# Tuning a nanobody against an oxidoreductase

The target oxidoreductase: MSRYTITVTGQGRSDPEAIIGYDPPLRTYFLQAFPHQETDEPGLWLGTHDRAFETLGYLRHAAIARGYHFMPLPAEVSSKLIEDKVAAGTAARVGLA

The starting nanobody: QVQLVESGGGLVQAGGSLRLSCTASGRISIIGENAWFRQAPGKEREFLATVRKSDDSTYYMDSVKGRFTISRDKGKNTVYLQMDSLKPEDTAVYYCTALSVRFGREYYWGQGTQVTVSS

Folding the sequences together gives this model.
């Protein structure tokens, strides 16, 4: 599982250390931001069930629906995230422990 | 960091029930979510259900919704999968997992327990 740091803004706050990535077991892109100081649980946590967000566009729209946004991803980051999804699909087909 | 041990698998006839258990040990404070997956021979691993530690909210895949129930025993660091109305197509190795909160964001996997449903 790879992850990339981005800034997520909304609801009167900003998190410059939010995490975007691809979750191979759940086959979804995910976004985590605004960790609770005592529990570390993200205040914004998208991509928590199977195939919740199969594209980065779906993930972005889900964030917007909850009042959050992030800047367009650099092309390199977007390409690597898509590659992570493709690589995870190949690994699942050949069996995993 | 986290070790998971499944138990409760076995052979059961179609229409029957089994309850799987998954006990966590080690650095359990980092766990934010638990889930069950399964894998039948020759098939891709399949996510089944998840439960979030913070509020016990759950999610189920349509294939098991209404038949399977995921739950936690907070005092025993144990996650359960109650499986009712079992079908031969539920035959698989069942894996429990734990997902760490934020840092490391890693899956921890049990060794699996075999469930076989005969017709």
């Amino acid at each position: 599982m790879s992850r990339y740091t981005i800034t997520v803004t909304g609801q009167g706050r900003s998190d410059p250390e939010a995490i975007i990535g691809y979750d191979p077991p759940l086959r979804t892109y995910f976004l985590q931001a605004f960790p609770h100081q005592e529990t570390d649980e993200p205040g914004l946590w998208l991509g928590t069930h199977d195939r919740a967000f199969e594209t980065l566009g779906y993930l972005r729209h889900a964030a917007i629906a909850r009042g959050y946004h992030f800047m367009p991803l650099p092309a390199e980051v977007s390409s690597k995230l898509i590659e992570d999804k493709v690589a995870a699909g190949t690994a699942a087909r050949v069996g995993l422990a | 960091q986290v070790q998971l041990v499944e138990s409760g698998g076995g052979l059961v006839q179609a229409g029957g029930s089994l309850r799987l258990s998954c006990t966590a040990s080690g650095r359990i404070s980092i766990i934010g979510e638990n889930a069950w997956f399964r894998q039948a021979p020759g098939k891709e691993r399949e996510f089944l259900a998840t439960v979030r530690k913070s509020d016990d909210s759950t999610y189920y895949m349509d294939s098991v919704k209404g038949r399977f129930t995921i739950s936690r025993d907070k005092g025993k660091n144990t996650v359960y999968l109650q499986m009712d109305s079992l079908k031969p197509e539920d035959t698989a190795v069942y894996y429990c997992t734990a997902l760490s909160v934020r840092f490391g964001r890693e899956y921890y996997w049990g060794q699996g327990t075999q469930v076989t449903v005969s017709s």

The modelled site on the target spans strand residues such as D23, F30, Q32 and W45, helical P25 and L26, the N-terminus, and loop stretches T39–P42 and G47–D50. Numbering is sequential along each chain, with no antibody scheme applied. Every structure and outcome here is computed, and none has been confirmed by experiment.

Each candidate is compared with the working design, the best so far. At first that is the starting nanobody, which the model cannot place confidently on the target.

1. Does R102W, in the binder's CDR3, hold the target more firmly in the model? Prediction: no, less firmly. Neither version has a reliable pose, so contacts cannot explain why the aromatic ring does worse than the charged arginine.

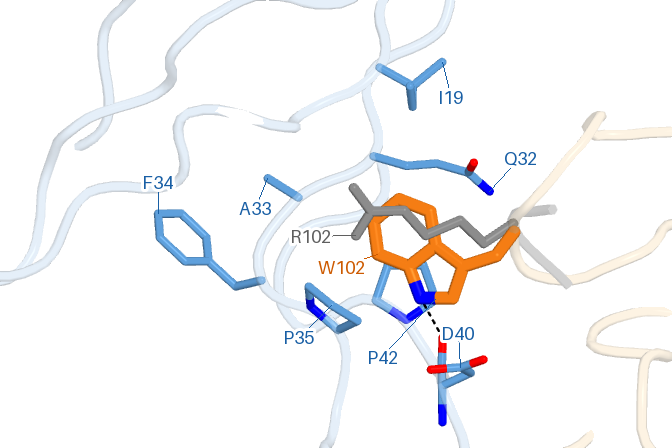
R102W near target Q32, D40 and P42, with the old side chain gray, the new one orange and target residues blue. In every panel, a dashed line is a polar contact in that particular model; some don't hold up in repeat predictions, and the text doesn't count them.

2. How do Y59F in CDR2 and Y107F in CDR3 change predicted engagement? Prediction: they weaken it. Each removes a hydroxyl and keeps the ring, but placement remains uncertain and neither can be blamed individually.

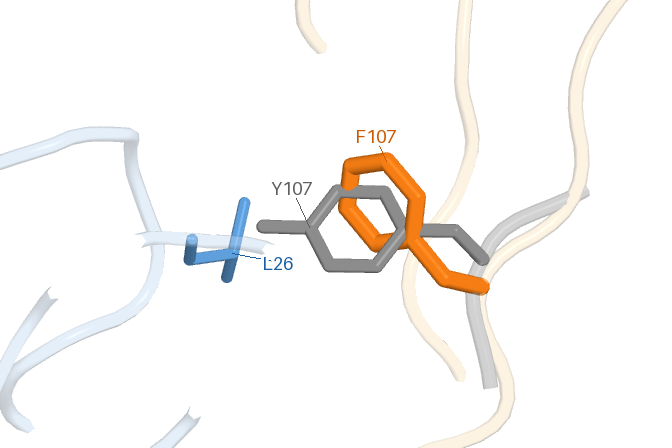
Y107F near target L26, with the old binder laid onto the new pose.

3. How does predicted binding shift, if at all, with R102K? Prediction: upward. A confident pose appears, with the lysine against target D40. Both side chains are positive, so lysine's smaller tip may simply fit this acidic loop better. R102K joins the working design.

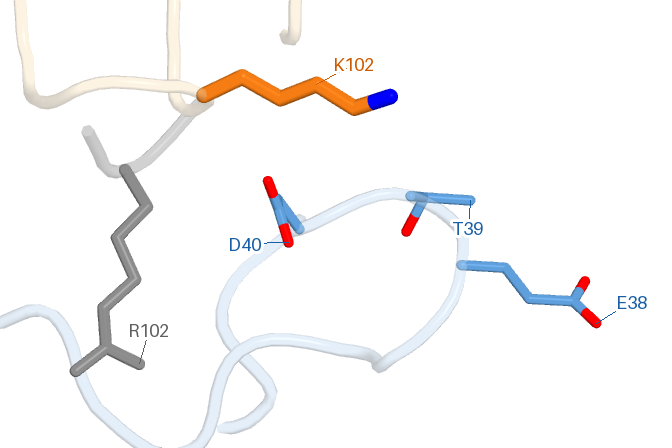
R102K near target E38, T39 and D40, with the old binder laid onto the new pose.

4. Is the modelled grip firmer with F103R in CDR3? Prediction: no, about as firm. The phenylalanine has no consistent contact, whereas arginine forms a salt bridge with target E17, and binder V101 gains contact with target D40. These additions bring no clear benefit, so F103 stays.

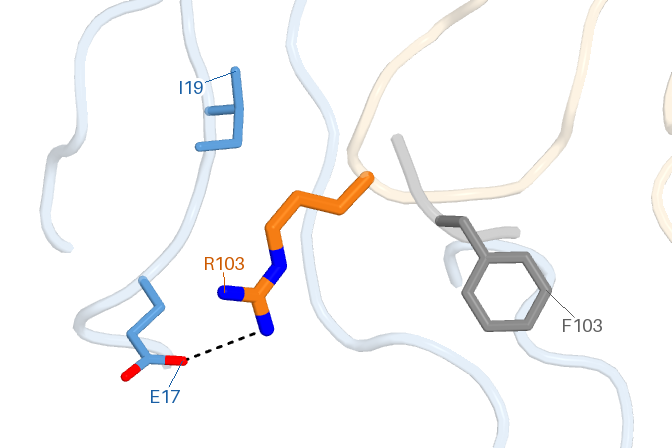
F103R near target E17 and I19, with the old binder laid onto the new pose.

5. What does G104D, in CDR3, do to predicted engagement? Prediction: it weakens it greatly. The glycine only grazes target R3. Aspartate might seem a natural partner for that arginine, yet the pose becomes unreliable. The loop may need glycine's small size or backbone freedom.

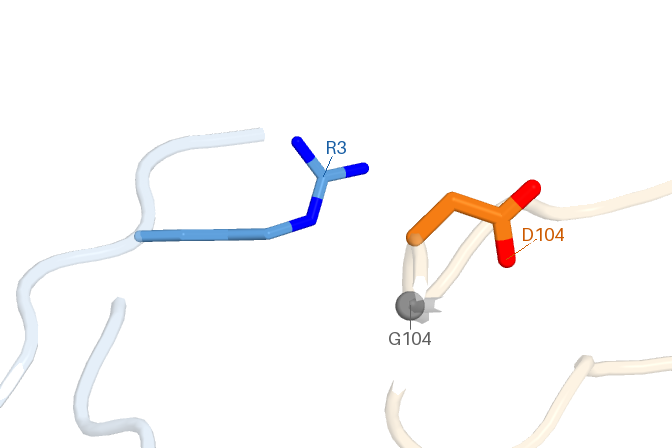
G104D near target R3.

6. Which way does E106P, also in CDR3, move predicted binding? Prediction: sharply downward. The glutamate forms a salt bridge with target R3, and with proline no dependable pose remains. Proline removes the charge and constrains the backbone, and either could matter.

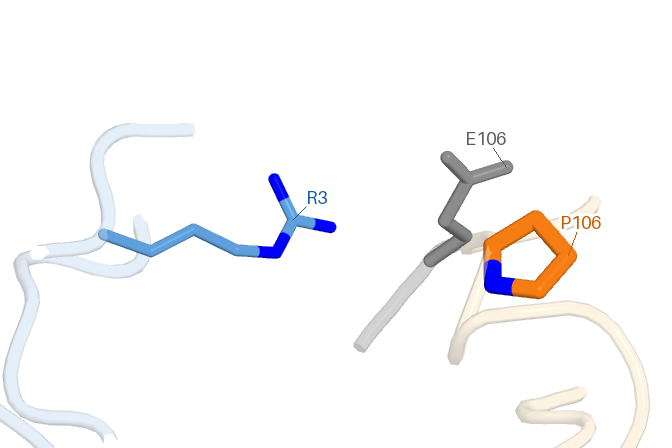
E106P near target R3, with the variant laid onto the earlier pose.

7. Do R52L in CDR2 and G104Y in CDR3 tighten the modelled hold? Prediction: no, it is far looser. Binder R52 lies against target W45 and hydrogen-bonds to T48, while G104 skims target R3. With leucine and a bulky ring in their places, the model cannot settle on a pose. Either change could be responsible.

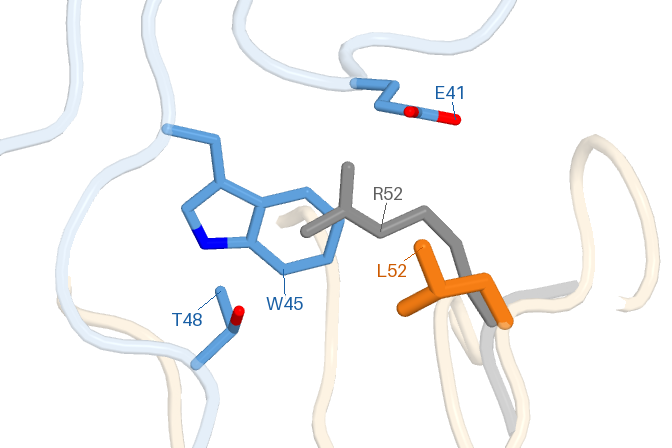
R52L near target E41, W45 and T48, with the variant laid onto the earlier pose.

8. How does R105N, in CDR3, affect predicted engagement? Prediction: it becomes much weaker. This arginine rests against target M1, D23, F30 and Q32, forms a salt bridge with D23, and hydrogen-bonds to Q32 and the G47 backbone. Its own backbone bonds to target R3. Short, neutral asparagine probably cannot span that network, and confidence in the pose collapses.

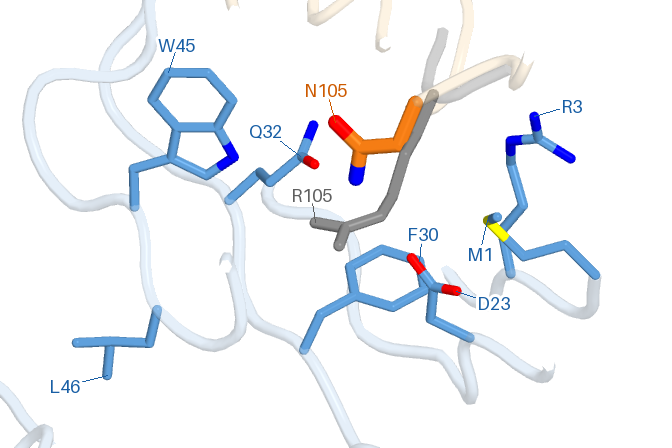
R105N near target D23, F30 and Q32, with the variant laid onto the earlier pose.

9. Does predicted binding move with S54F in CDR2? Prediction: yes, strongly upward. The serine hydrogen-bonds to target E41, while phenylalanine packs against that residue instead. Glutamate has a nonpolar stem, and covering it may be worth more than an exposed hydrogen bond. S54F is carried forward.

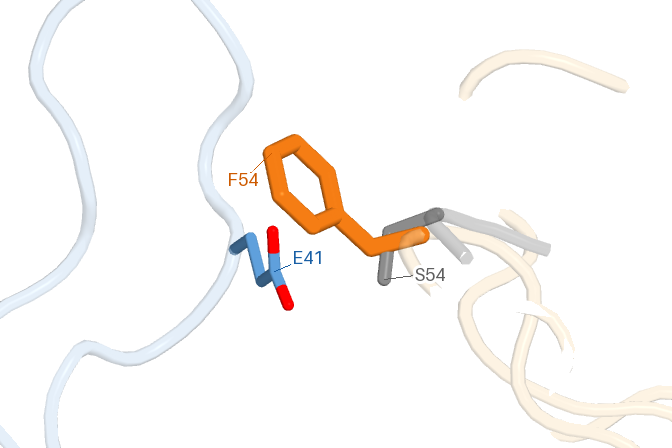
S54F beside target E41.

10. Is the target held more firmly in the model with R52L alone? Prediction: no, far less firmly. The arginine's contact with target W45 gives way to an uncertain pose, this time with G104 untouched. A flat, positive group suits a tryptophan ring, an attraction leucine cannot reproduce.

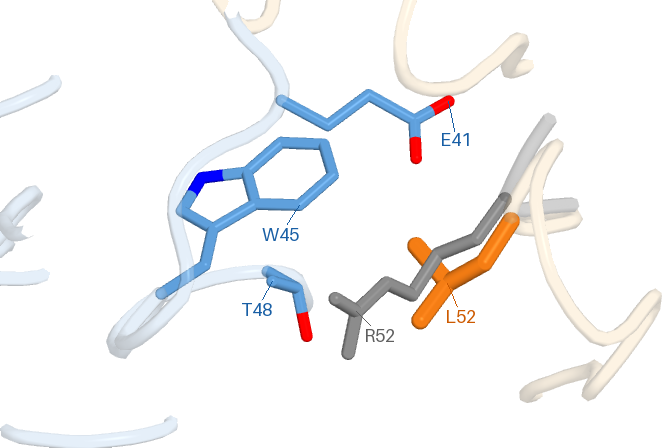
R52L near target E41, W45 and T48.

11. How do F54Y and K102N together alter predicted engagement? Prediction: they weaken it severely. In the working design, F54 covers target E41 and K102 forms a salt bridge with target D40. The candidate adds a hydroxyl to one, removes the other's charge, and has no trustworthy pose. Losing the salt bridge is a plausible cause, but it is not tested separately.

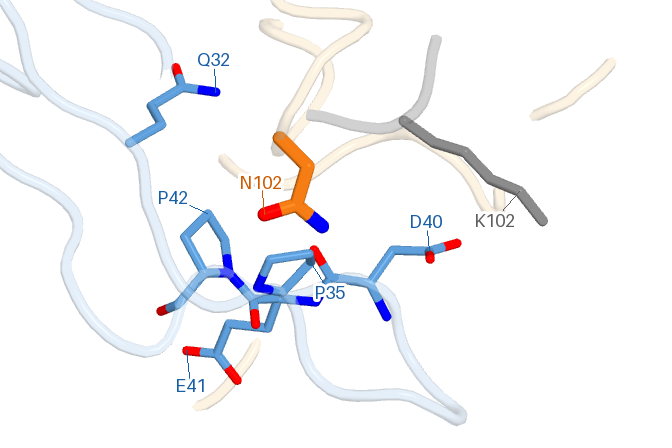
K102N near target D40, E41 and P42, with the variant laid onto the earlier pose.

12. Where does predicted binding go with R52F and Y107W? Prediction: far down. Binder R52 leans on target W45, while Y107 touches target M1, D23, P25 and L26 and hydrogen-bonds to D23. The candidate cannot be placed reliably. Phenylalanine lacks arginine's charge and tryptophan lacks tyrosine's hydroxyl, so both are suspects.

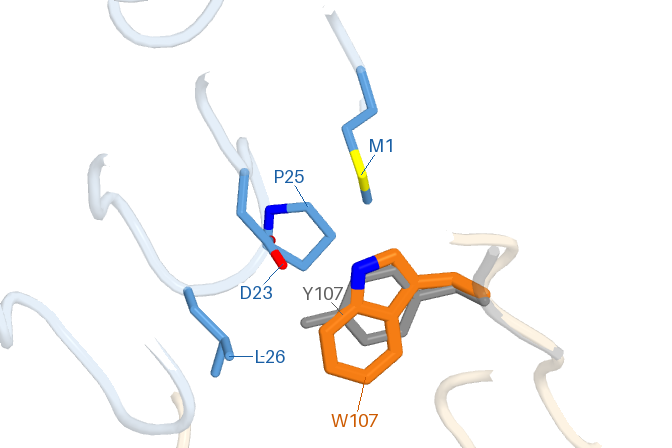
Y107W near target M1, D23, P25 and L26, with the variant laid onto the earlier pose.

13. Does R105Y give a firmer modelled hold? Prediction: no, a much looser one, without a settled pose. Tyrosine offers bulk and a hydrogen bond but, like asparagine, cannot replace the salt bridge to target D23. The position seems to need arginine's reach and charge together.

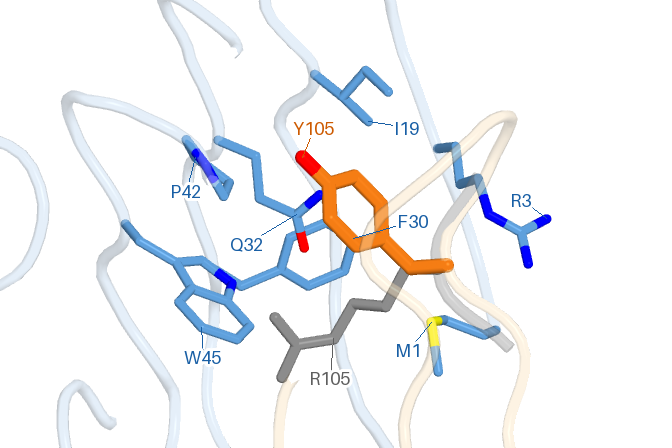
R105Y near target R3, F30 and Q32, with the variant laid onto the earlier pose.

14. What does F103R do to predicted engagement now that F54 is present? Prediction: it leaves it essentially unchanged. Neither side chain keeps a regular contact, and the earlier salt bridge to target E17 does not recur. This side chain appears peripheral, and F103 again stays.

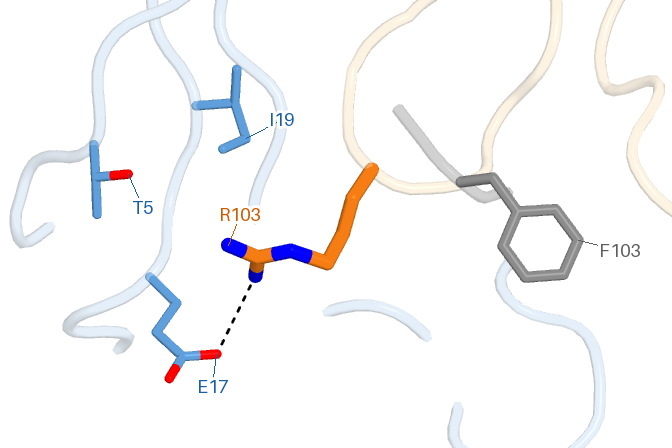
F103R near target T5, E17 and I19.

15. How does predicted binding respond to R52E with R105Y? Prediction: it falls steeply. The arginines that meet target W45 and D23 are both replaced, one by an opposite charge, and no convincing pose survives. R105Y is already very costly alone, so this says little about R52E.

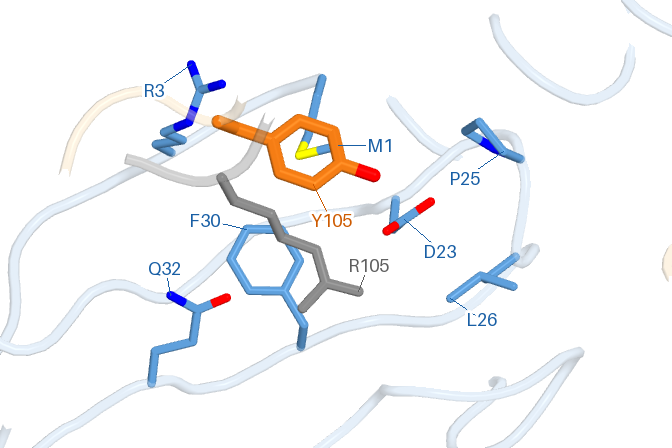
R105Y near target D23, F30 and Q32, with the variant laid onto the earlier pose.

16. Do Y59S in CDR2 and V101S in CDR3 firm up the modelled grip? Prediction: no, they loosen it greatly. Binder Y59 sits against target H49, and V101 against target P42 and W45. The pose becomes uncertain, probably because small, polar serines cover these rings poorly, though their separate effects are unknown.

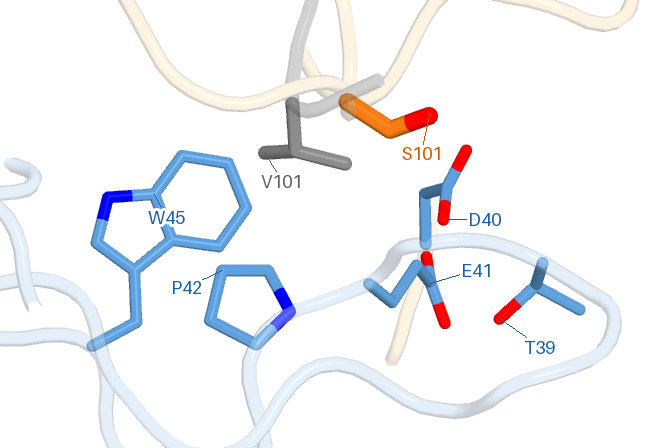
V101S near target D40, P42 and W45.

17. How do G32A and E33M, in CDR1, change predicted engagement? Prediction: they strengthen it. Glycine only brushes target W45, whereas alanine packs against it. Methionine keeps glutamate's contact with target T48 and also reaches W45. Elsewhere, binder F37, F54 and V101 gain contacts with target L26, T39 and Q32 respectively, while binder Y107 loses L26. Better nonpolar cover of W45 may explain the gain, which belongs to the pair. Both are kept.

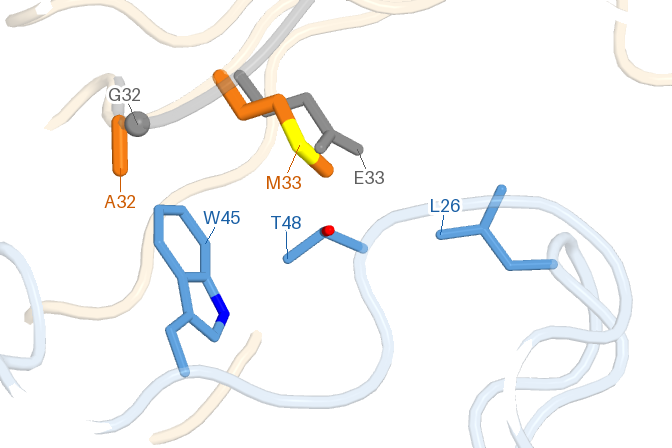
G32A and E33M near target L26, W45 and T48.

18. Does predicted binding shift with M33N and R52W? Prediction: yes, far downward. Both original residues touch target W45, and M33 also meets T48. With a short polar group and a bulky ring there, the model finds no reliable placement. The cover over W45 may be disrupted by either substitution.

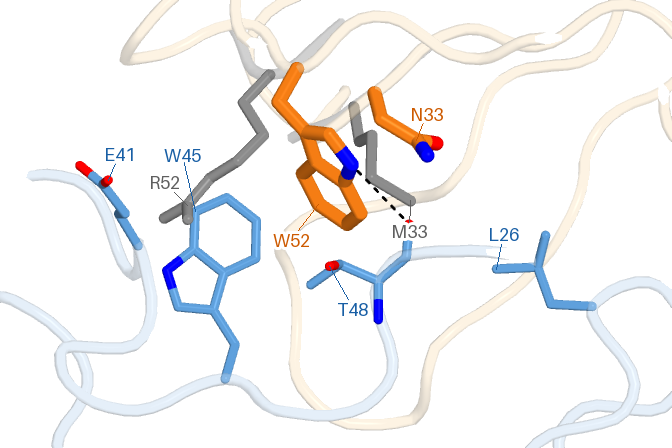
M33N and R52W near target L26, E41, W45 and T48.

The best design overall is candidate 17, carrying G32A, E33M, S54F and R102K. It has a confident modelled interface and is predicted to bind far better than the start.

Its sequence: QVQLVESGGGLVQAGGSLRLSCTASGRISIIAMNAWFRQAPGKEREFLATVRKFDDSTYYMDSVKGRFTISRDKGKNTVYLQMDSLKPEDTAVYYCTALSVKFGREYYWGQGTQVTVSS

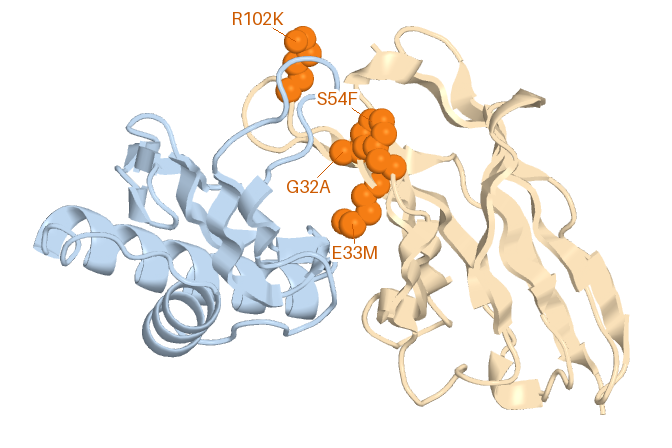
The final complex, with the target pale blue, the binder pale orange and side chains that differ from the start as orange spheres.

So what does this target want? The predictions favor a CDR3 anchored by binder R105, with Y107 joining it at target D23, glycine at 104, and glutamate rather than proline at 106. At the target's acidic loop, they favor lysine at 102 to pair with D40 and phenylalanine at 54 to cover T39 and E41.

Around target W45, they favor binder R52 alongside nonpolar A32, M33 and V101, although those three are tested only in paired substitutions. Binder Y59 and framework residues F37, F47, M61 and W109 complete the modelled interface over target P25, L26, H49 and D50.

The predictions argue against replacing R52 or R105, adding a side chain at 104, or swapping the nonpolar contacts for short polar residues. Adding a positive charge at 103 offers no predicted advantage.